The target is a PIN domain-containing protein from Sulfolobales.

Target sequence: MIELRIVMDSYAWIEFFLGSDKGKKVFEILSSVDEILTPDLVLAEIGRKYIREGVDEKTAIERLKFIEENSVILCINSELSVEGAMAYIELLSKAKSEGKNKPSLTDSVLLAISRKYTAKIVTGDEIFKGINEVIFI

Starting minibinder sequence: SEEEIEREVLERFAEELREFAEESEDLDEESRELIEEILELIASGSLKDIVDFVLEYLRKHSGDPANDYVLRILFRLLIRANKYHRKKVRALR

Predicted structure:
């Protein structure tokens, strides 16, 4: 029986690999839940960030393999794409009302996954503050 | 007690780590030294101390490809150990 499910954003995984104070919190979360979801889009974002920052290709691949070995990779399909677009409209409205920056595509997909699979979002992104489906790091 | 559970978890982690070291014929000396230091820390430390040590090691050696294999194994074992510890403590209550 799955009692607690989470979905990880790029920031959460990156902090984990940095070994920061927030990364330590991520480790504790990872060890306390029943299922860990990672959108395939998040893998792409992490890969891009590492390459842009000068992380060598072998290291980037090994860290992405770790994510694949320790979570369920979700493919973004047609239904989730539309659900993400609807979540984007909601997040954009929230961001405007709070005077915050626009959400990213990934933010909207994370919210859609959270609702579709009853998973809490592990994130440090300000757009998610105040949303009940969130474990803010 | 929670202390007894923690010692049991640490003993399981140490056993698994020793088995990994025995089965890995090609570990370089730096990796062997890391494993030995963790085993020594288990004797006198808490599970939190192990987590803190490994996280600090990762921070200091971030981007070093030689360590990524060993660190992935260590984190996999640590995640499993921590989950076991939390499950046992929860069952106690």
């Amino acid at each position: 029986m799955i009692e607690l499910r989470i979905v990880m954003d790029s920031y959460a995984w990156i902090e984990f690999f940095l070994g920061s104070d927030k990364g330590k919190k991520v480790f504790e979360i990872l060890s306390s839940v029943d299922e860990i979801l990672t959108p395939d889009l998040v893998l792409a974002e992490i890969g891009r960030k590492y390459i842009r920052e000068g992380v060598d290709e072998k290291t980037a691949i090994e860290r992405l393999k770790f994510i694949e070995e320790n979570s369920v990779i979700l493919c973004i399909n047609s239904e989730l794409s539309v659900e993400g677009a609807m979540a984007y409209i909601e997040l954009l409205s929230k961001a405007k009302s709070e005077g915050k920056n626009k959400p990213s595509l990934t933010d909207s997909v994370l919210l859609a996954i959270s609702r579709k699979y009853t998973a809490k979002i592990v994130t440090g992104d300000e757009i998610f503050k105040g949303i009940n489906e969130v474990i803010f790091i | 007690s929670e202390e007894e559970i923690e010692r049991e978890v640490l003993e399981r982690f140490a056993e698994e780590l020793r088995e990994f070291a025995e089965e890995s014929e090609d570990l370089d000396e730096e990796s062997r030294e890391l494993i030995e230091e963790i085993l020594e820390l288990i004797a006198s430390g808490s599970l939190k101390d192990i987590v803190d040590f490994v996280l600090e090691y990762l921070r200091k050696h971030s981007g070093d490809p030689a360590n990524d294999y060993v660190l992935r194994i260590l984190f996999r074992l640590l995640i499993r150990a921590n989950k076991y510890h939390r499950k046992k403590v929860r069952a106690l209550r």

Every structure and binding outcome here was computed rather than measured.

## Design 1: L78F

L78, in the binder's fourth helix, rested against the target's F27. After L78F, the binder was predicted to hold the target more loosely than the parent sequence, here the starting design. The variant could not be placed reliably on the target, so its contacts were unknown. The aromatic ring may have been too bulky.

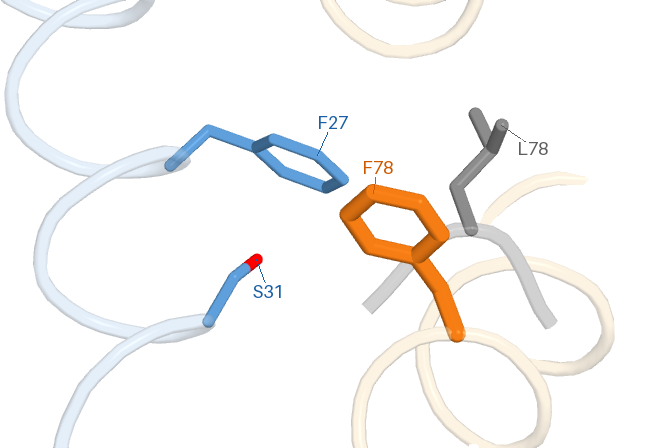
L78F near target F27 and S31, with the old side chain in gray, the new one in orange and target residues in blue. These views use one predicted model apiece and draw its polar contacts as dashes; the description keeps to bonds found in a majority of the models.

## Design 2: L78A

L78A shortened the same leucine beside target F27. The variant's computed affinity appeared lower than the parent sequence's. Again, no dependable binding position emerged. With both a larger and a smaller side chain faring worse, leucine's size and shape probably suited this spot.

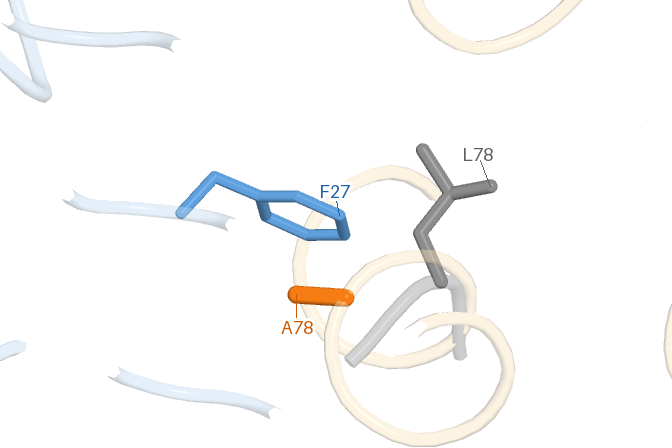
L78A beside target F27, with the variant laid onto the parent sequence's pose.

## Design 3: P65D, K83L and R86F

These edits changed P65, which grazed target D56, K58 and T59, along with K83 and R86, which lay against target S31 and S32, respectively. The prediction was impaired binding, so the starting design remained the parent sequence. The variant's placement was too uncertain to explain why, and no single edit could be blamed.

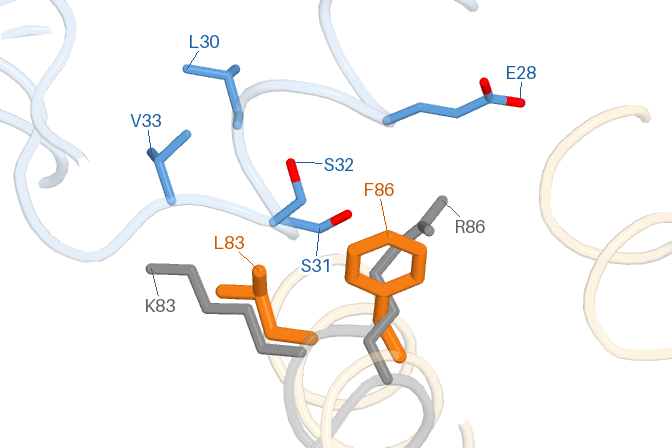
R86F and K83L near target E28, L30, S31, S32 and V33, with the variant laid onto the parent sequence's pose.

## Design 4: S62Q

S62, in the loop between the binder's third and fourth helices, only brushed target R63. After S62Q, the binder was expected to hold on more tightly than the parent sequence.

The glutamine nestled against target L18 and hydrogen-bonded to the backbone of F17 and L18. Its extra length likely let it reach polar groups that serine could not. Elsewhere, binder D68 gained a hydrogen bond to target T59, and binder I79 met target F66. S62Q was carried forward.

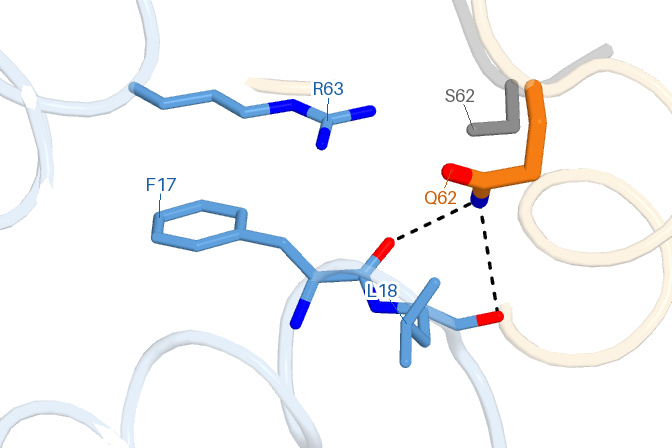
S62Q with target F17, L18 and R63.

## Design 5: D68Q, F75L and N82K

All three edits fell in the fourth helix. D68 had touched target T59 and E62, hydrogen-bonding to the former; F75 had sat against target F16, F27 and F66; and N82 had hydrogen-bonded to target S31. The variant's predicted affinity was far higher than the parent sequence's.

Q68 kept both neighbors without the hydrogen bond, L75 stayed against target F16 and F66, and K82 lay along target F27 and S31 while forming a salt bridge with E28. Removing a negative charge near target E62, fitting a smaller side chain among the rings and adding a charge pair could each have helped. All three edits joined the parent sequence.

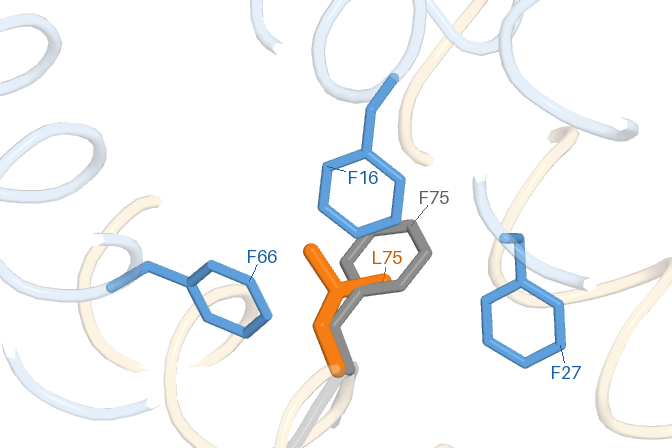
F75L among target F16, F27 and F66.

## Design 6: R59T, R72Q and I79T

R59, in the third helix, touched target G19. In the fourth, R72 formed salt bridges with target E62 and E69, and I79 contacted target F27, L30 and F66. Modelling R59T, R72Q and I79T together gave severely impaired binding.

The binder shifted, leaving T59 with only glancing contacts, Q72 against target F17 and T79 without a lasting partner. Losing the salt bridges and putting a polar group against a hydrophobic patch were both plausible causes. The edits were dropped.

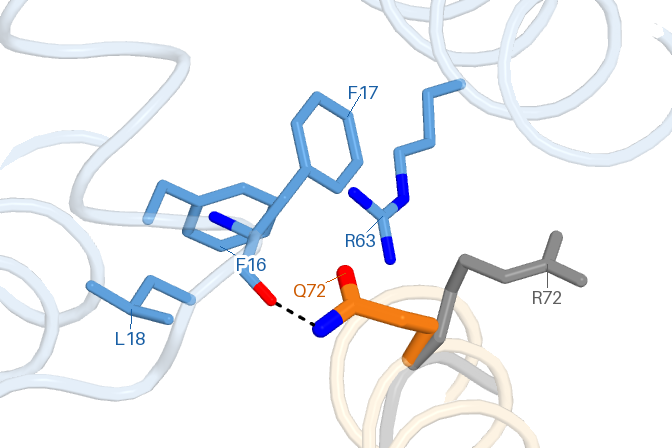
R72Q near target F16, F17, L18 and R63, with the old binder laid onto the new pose.

## Design 7: Y69K

Y69, early in the binder's fourth helix, leaned on target E62. After Y69K, the modelled binder held on about as tightly as the parent sequence, which stayed unchanged. The lysine hardly reached E62 and formed no salt bridge, suggesting that a nearby opposite charge was not enough to help.

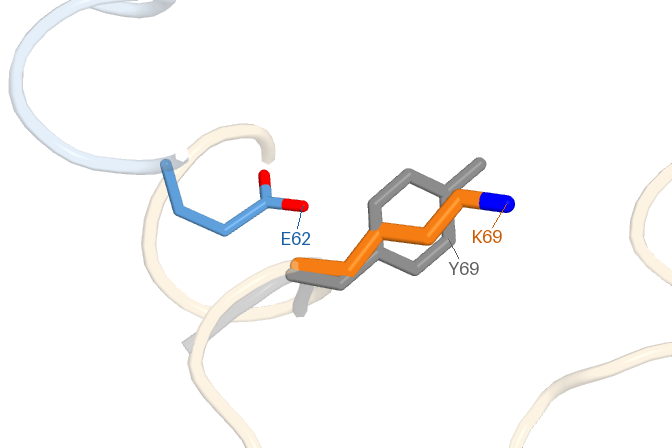
Y69K beside target E62.

## Design 8: L58M, R76S and K83R

L58, in the third helix, touched target F17. In the fourth, R76 formed a salt bridge with target E69, and K83 hydrogen-bonded to the backbone of target V33. With all three edits, computed affinity seemed much the same, and none was kept.

M58 still met F17, S76 hydrogen-bonded to target N70, and R83 bonded to the backbone of target L30. Binder Q62 lost its bond to target L18. The gains and losses may have balanced out.

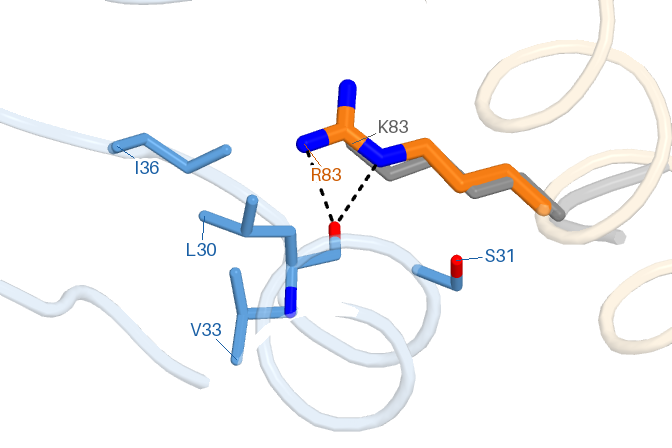
K83R with target L30, S31, V33 and I36.

## Design 9: P65T

P65T replaced a proline near the start of the fourth helix that contacted target D56. The prediction was essentially unaltered binding, and proline stayed. Threonine touched the same aspartate, so this contact apparently did not require proline's rigid ring.

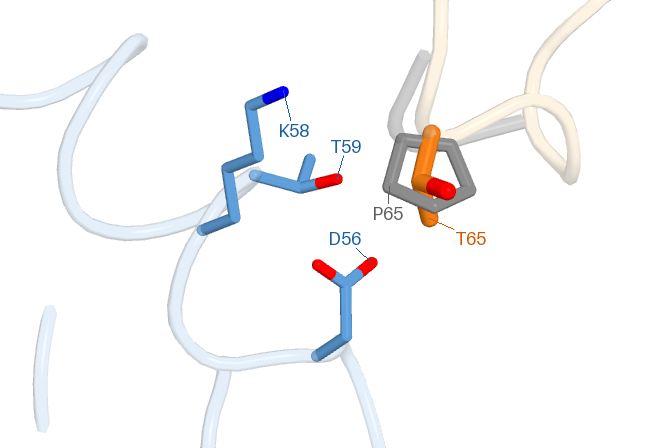
P65T near target D56, K58 and T59.

## Design 10: Q68N, R76M and L78F

Before these edits, Q68 touched target T59 and E62, R76 paired with target E69 and touched N70, and L78 met target F27. Afterward, the binder was predicted to hold on far more loosely than the parent sequence, and the edits were discarded.

N68 scarcely reached its neighbors, and M76 had no consistent partner. F78 spread across target F27, L30, S31 and N70, while the binder moved and made new contacts near its C-terminus. The larger ring may have displaced the helix, consistent with design 1, although the other edits could also have hurt.

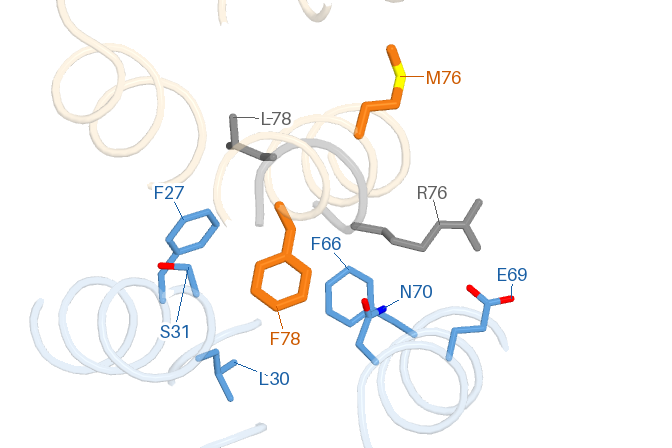
L78F and R76M with target F27, L30, S31, F66, E69 and N70.

## Design 11: V51I

V51I enlarged a third-helix valine that sat against target F27. Predicted affinity appeared to match the parent sequence's, so valine remained. Isoleucine kept the contact, while binder K82 lost touch with F27 and its salt bridge to target E28. That suggested the bridge was not essential.

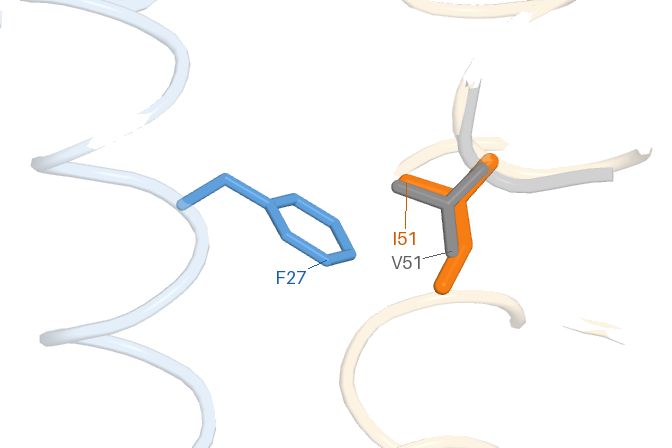
V51I against target F27.

## Design 12: Y69I, I79L and K82N

Along the fourth helix, Y69 touched target E62, I79 met target F27, L30 and F66, and K82 paired with target E28. Modelling the three edits gave roughly unchanged binding, and none was adopted.

I69 contacted target K58 and E62, and L79 touched target F27, L30, S31 and N70. N82 hydrogen-bonded to target S31, while binder R86 took over the salt bridge to E28. Leucine probably preserved enough hydrophobic contact, and the replacement bridge may have offset the lost one.

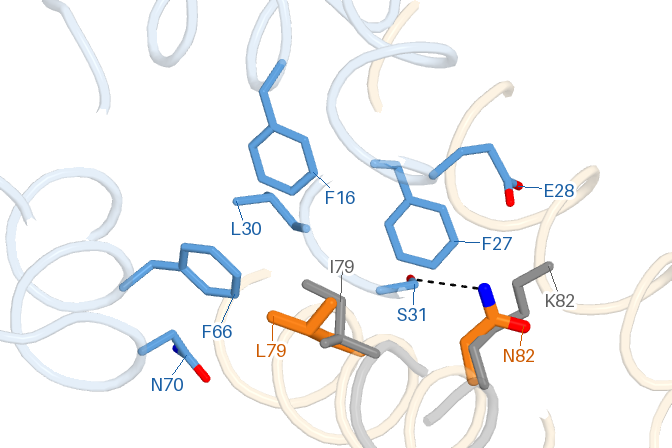
I79L and K82N with target F16, F27, E28, L30, S31, F66 and N70.

## Design 13: V51I, A66S and L78Y

Binder V51 and L78 both touched target F27, whereas A66, in the fourth helix, had no regular contact with the target. After these edits, the binder was expected to hold on far more loosely than the parent sequence, which was retained.

I51 and Y78 still touched F27, and S66 remained unengaged. The binder shifted, however, separating its L58 from target F17 and its I79 from target F27 and L30. Since V51I alone had been neutral, the bulky tyrosine was the likeliest cause, though A66S could not be excluded.

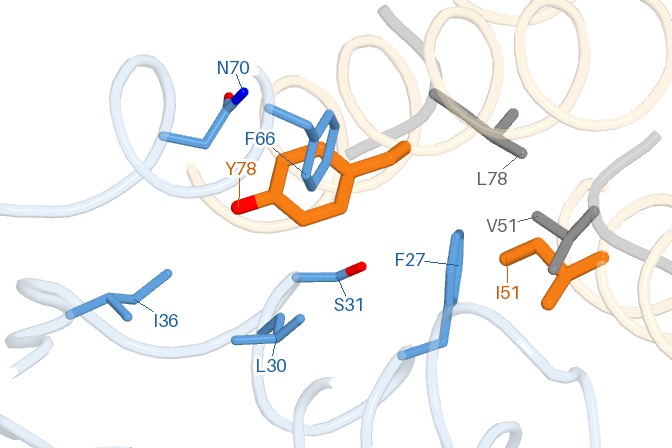
L78Y and V51I with target F27, L30, S31, I36, F66 and N70.

## Design 14: R76K

R76K changed the arginine that paired with target E69 and touched N70. The variant's computed affinity seemed about equal to the parent sequence's, and arginine stayed. Lysine retained the N70 contact without the salt bridge, implying, as in design 8, that this bridge was dispensable.

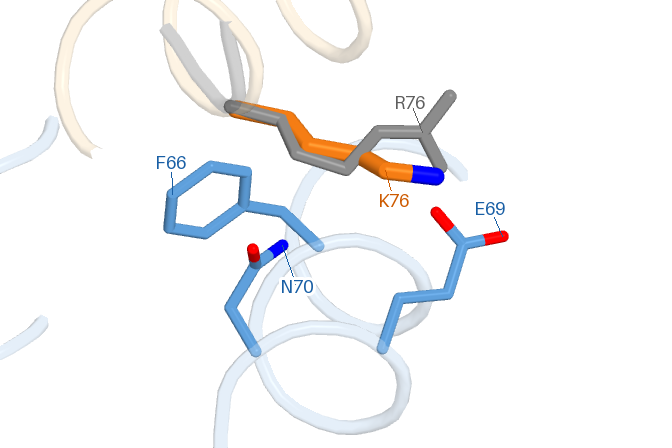
R76K near target F66, E69 and N70.

## Design 15: K83S

K83S shortened the lysine that lay against target S31 and bonded to the backbone of V33. The model indicated largely unaltered binding, and the edit was not kept. Serine only grazed S31, while binder I79 gained contacts with target F16 and S31. The lysine's contacts were probably minor or easily replaced.

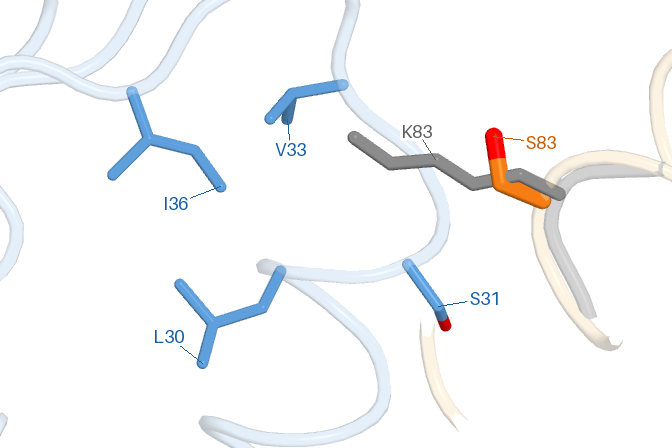
K83S with target L30, S31, V33 and I36.

## Design 16: P65Q, Y69D and L75M

P65 touched target D56, Y69 leaned on target E62, and L75 sat against target F16 and F66. After the three edits, the binder's predicted hold was far looser than the parent sequence's, and they were dropped.

Q65 had no stable partner, D69 only skimmed target E62, and M75 contacted target F16, F17 and F66. Repulsion between D69 and E62 was a plausible cause, since lysine and isoleucine had been tolerated at that position. The other two edits may also have contributed.

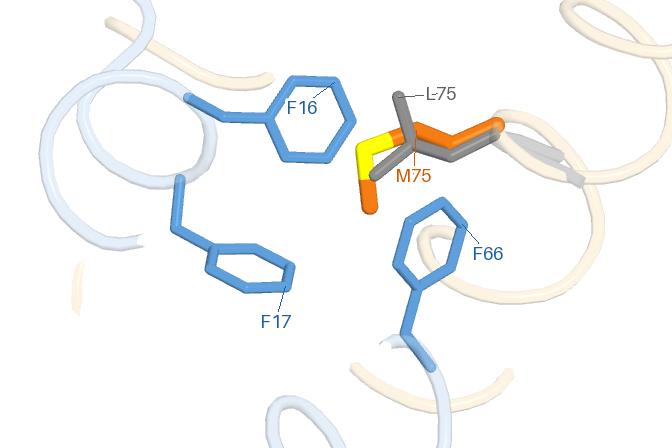
L75M among target F16, F17 and F66.

## Design 17: V51A

V51A trimmed the valine beside target F27. Modelled affinity looked about the same as that of the parent sequence, which stayed in place. Even alanine reached the ring, so this position seemed to accept nonpolar side chains of several sizes.

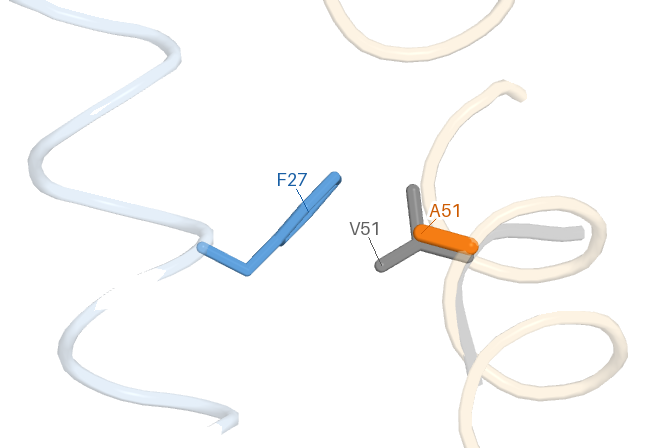
V51A against target F27.

## Design 18: K82N

K82N restored the starting asparagine in place of the lysine that touched target F27 and S31 and paired with E28. The prediction was effectively unaltered binding, and lysine was retained.

N82 hydrogen-bonded to target S31, binder R86 again picked up the E28 salt bridge, and binder Q62 lost its bond to target L18. This reversal suggested that design 5 owed its gain mainly to D68Q, F75L or both.

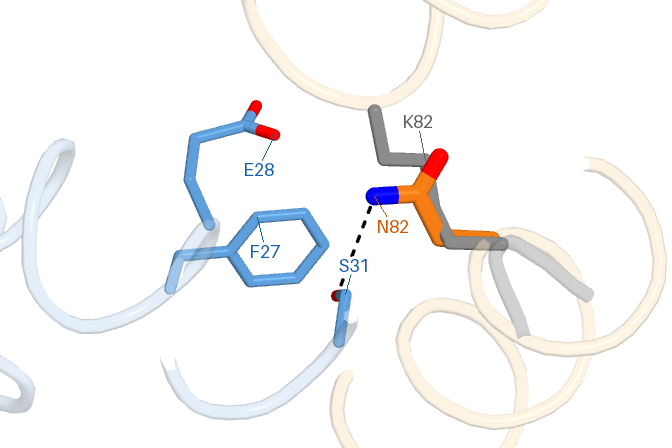
K82N with target F27, E28 and S31.

## What this target wants from a binder

The best design overall was design 5, carrying S62Q, D68Q, F75L and N82K. It had a confidently modelled interface and was predicted to bind far better than the starting design.

Final sequence: SEEEIEREVLERFAEELREFAEESEDLDEESRELIEEILELIASGSLKDIVDFVLEYLRKHQGDPANQYVLRILLRLLIRAKKYHRKKVRALR

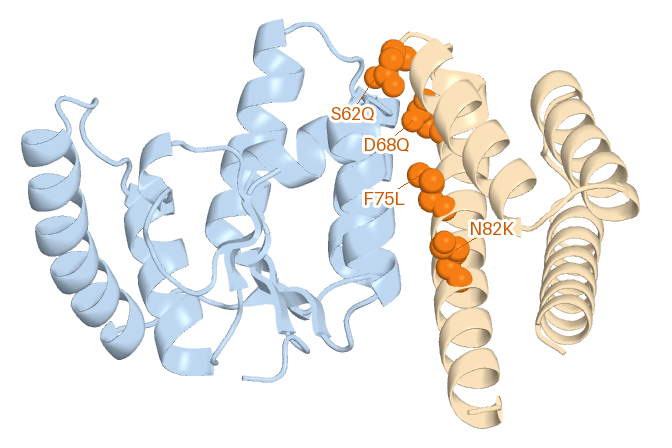
The final complex, with the target in pale blue, the binder in pale orange and side chains that differ from the start as orange spheres.

The predictions favored aliphatic side chains against the target's hydrophobic patch of F16, F17, F27, L30 and F66. Binder L75, L78 and I79 covered much of it, supported by V51, L55 and L58. Position 78 preferred leucine to both phenylalanine and alanine, while position 79 accepted leucine alongside other edits.

Around that patch, the predictions favored glutamine at binder position 62, reaching the backbone of target F17 and L18, the only gain traced to a single edit. The best design also had a neutral glutamine at 68 and an arginine at 72 bridging target E62 and E69, though neither was tested alone. Binder positions 51, 65, 69, 76, 82 and 83 each tolerated a single edit.

The clearest things to avoid were aromatic rings or alanine at binder position 78. Combined edits also cautioned, less directly, against acidic side chains at 68 or 69 near target E62, against removing R72, and against making position 79 polar.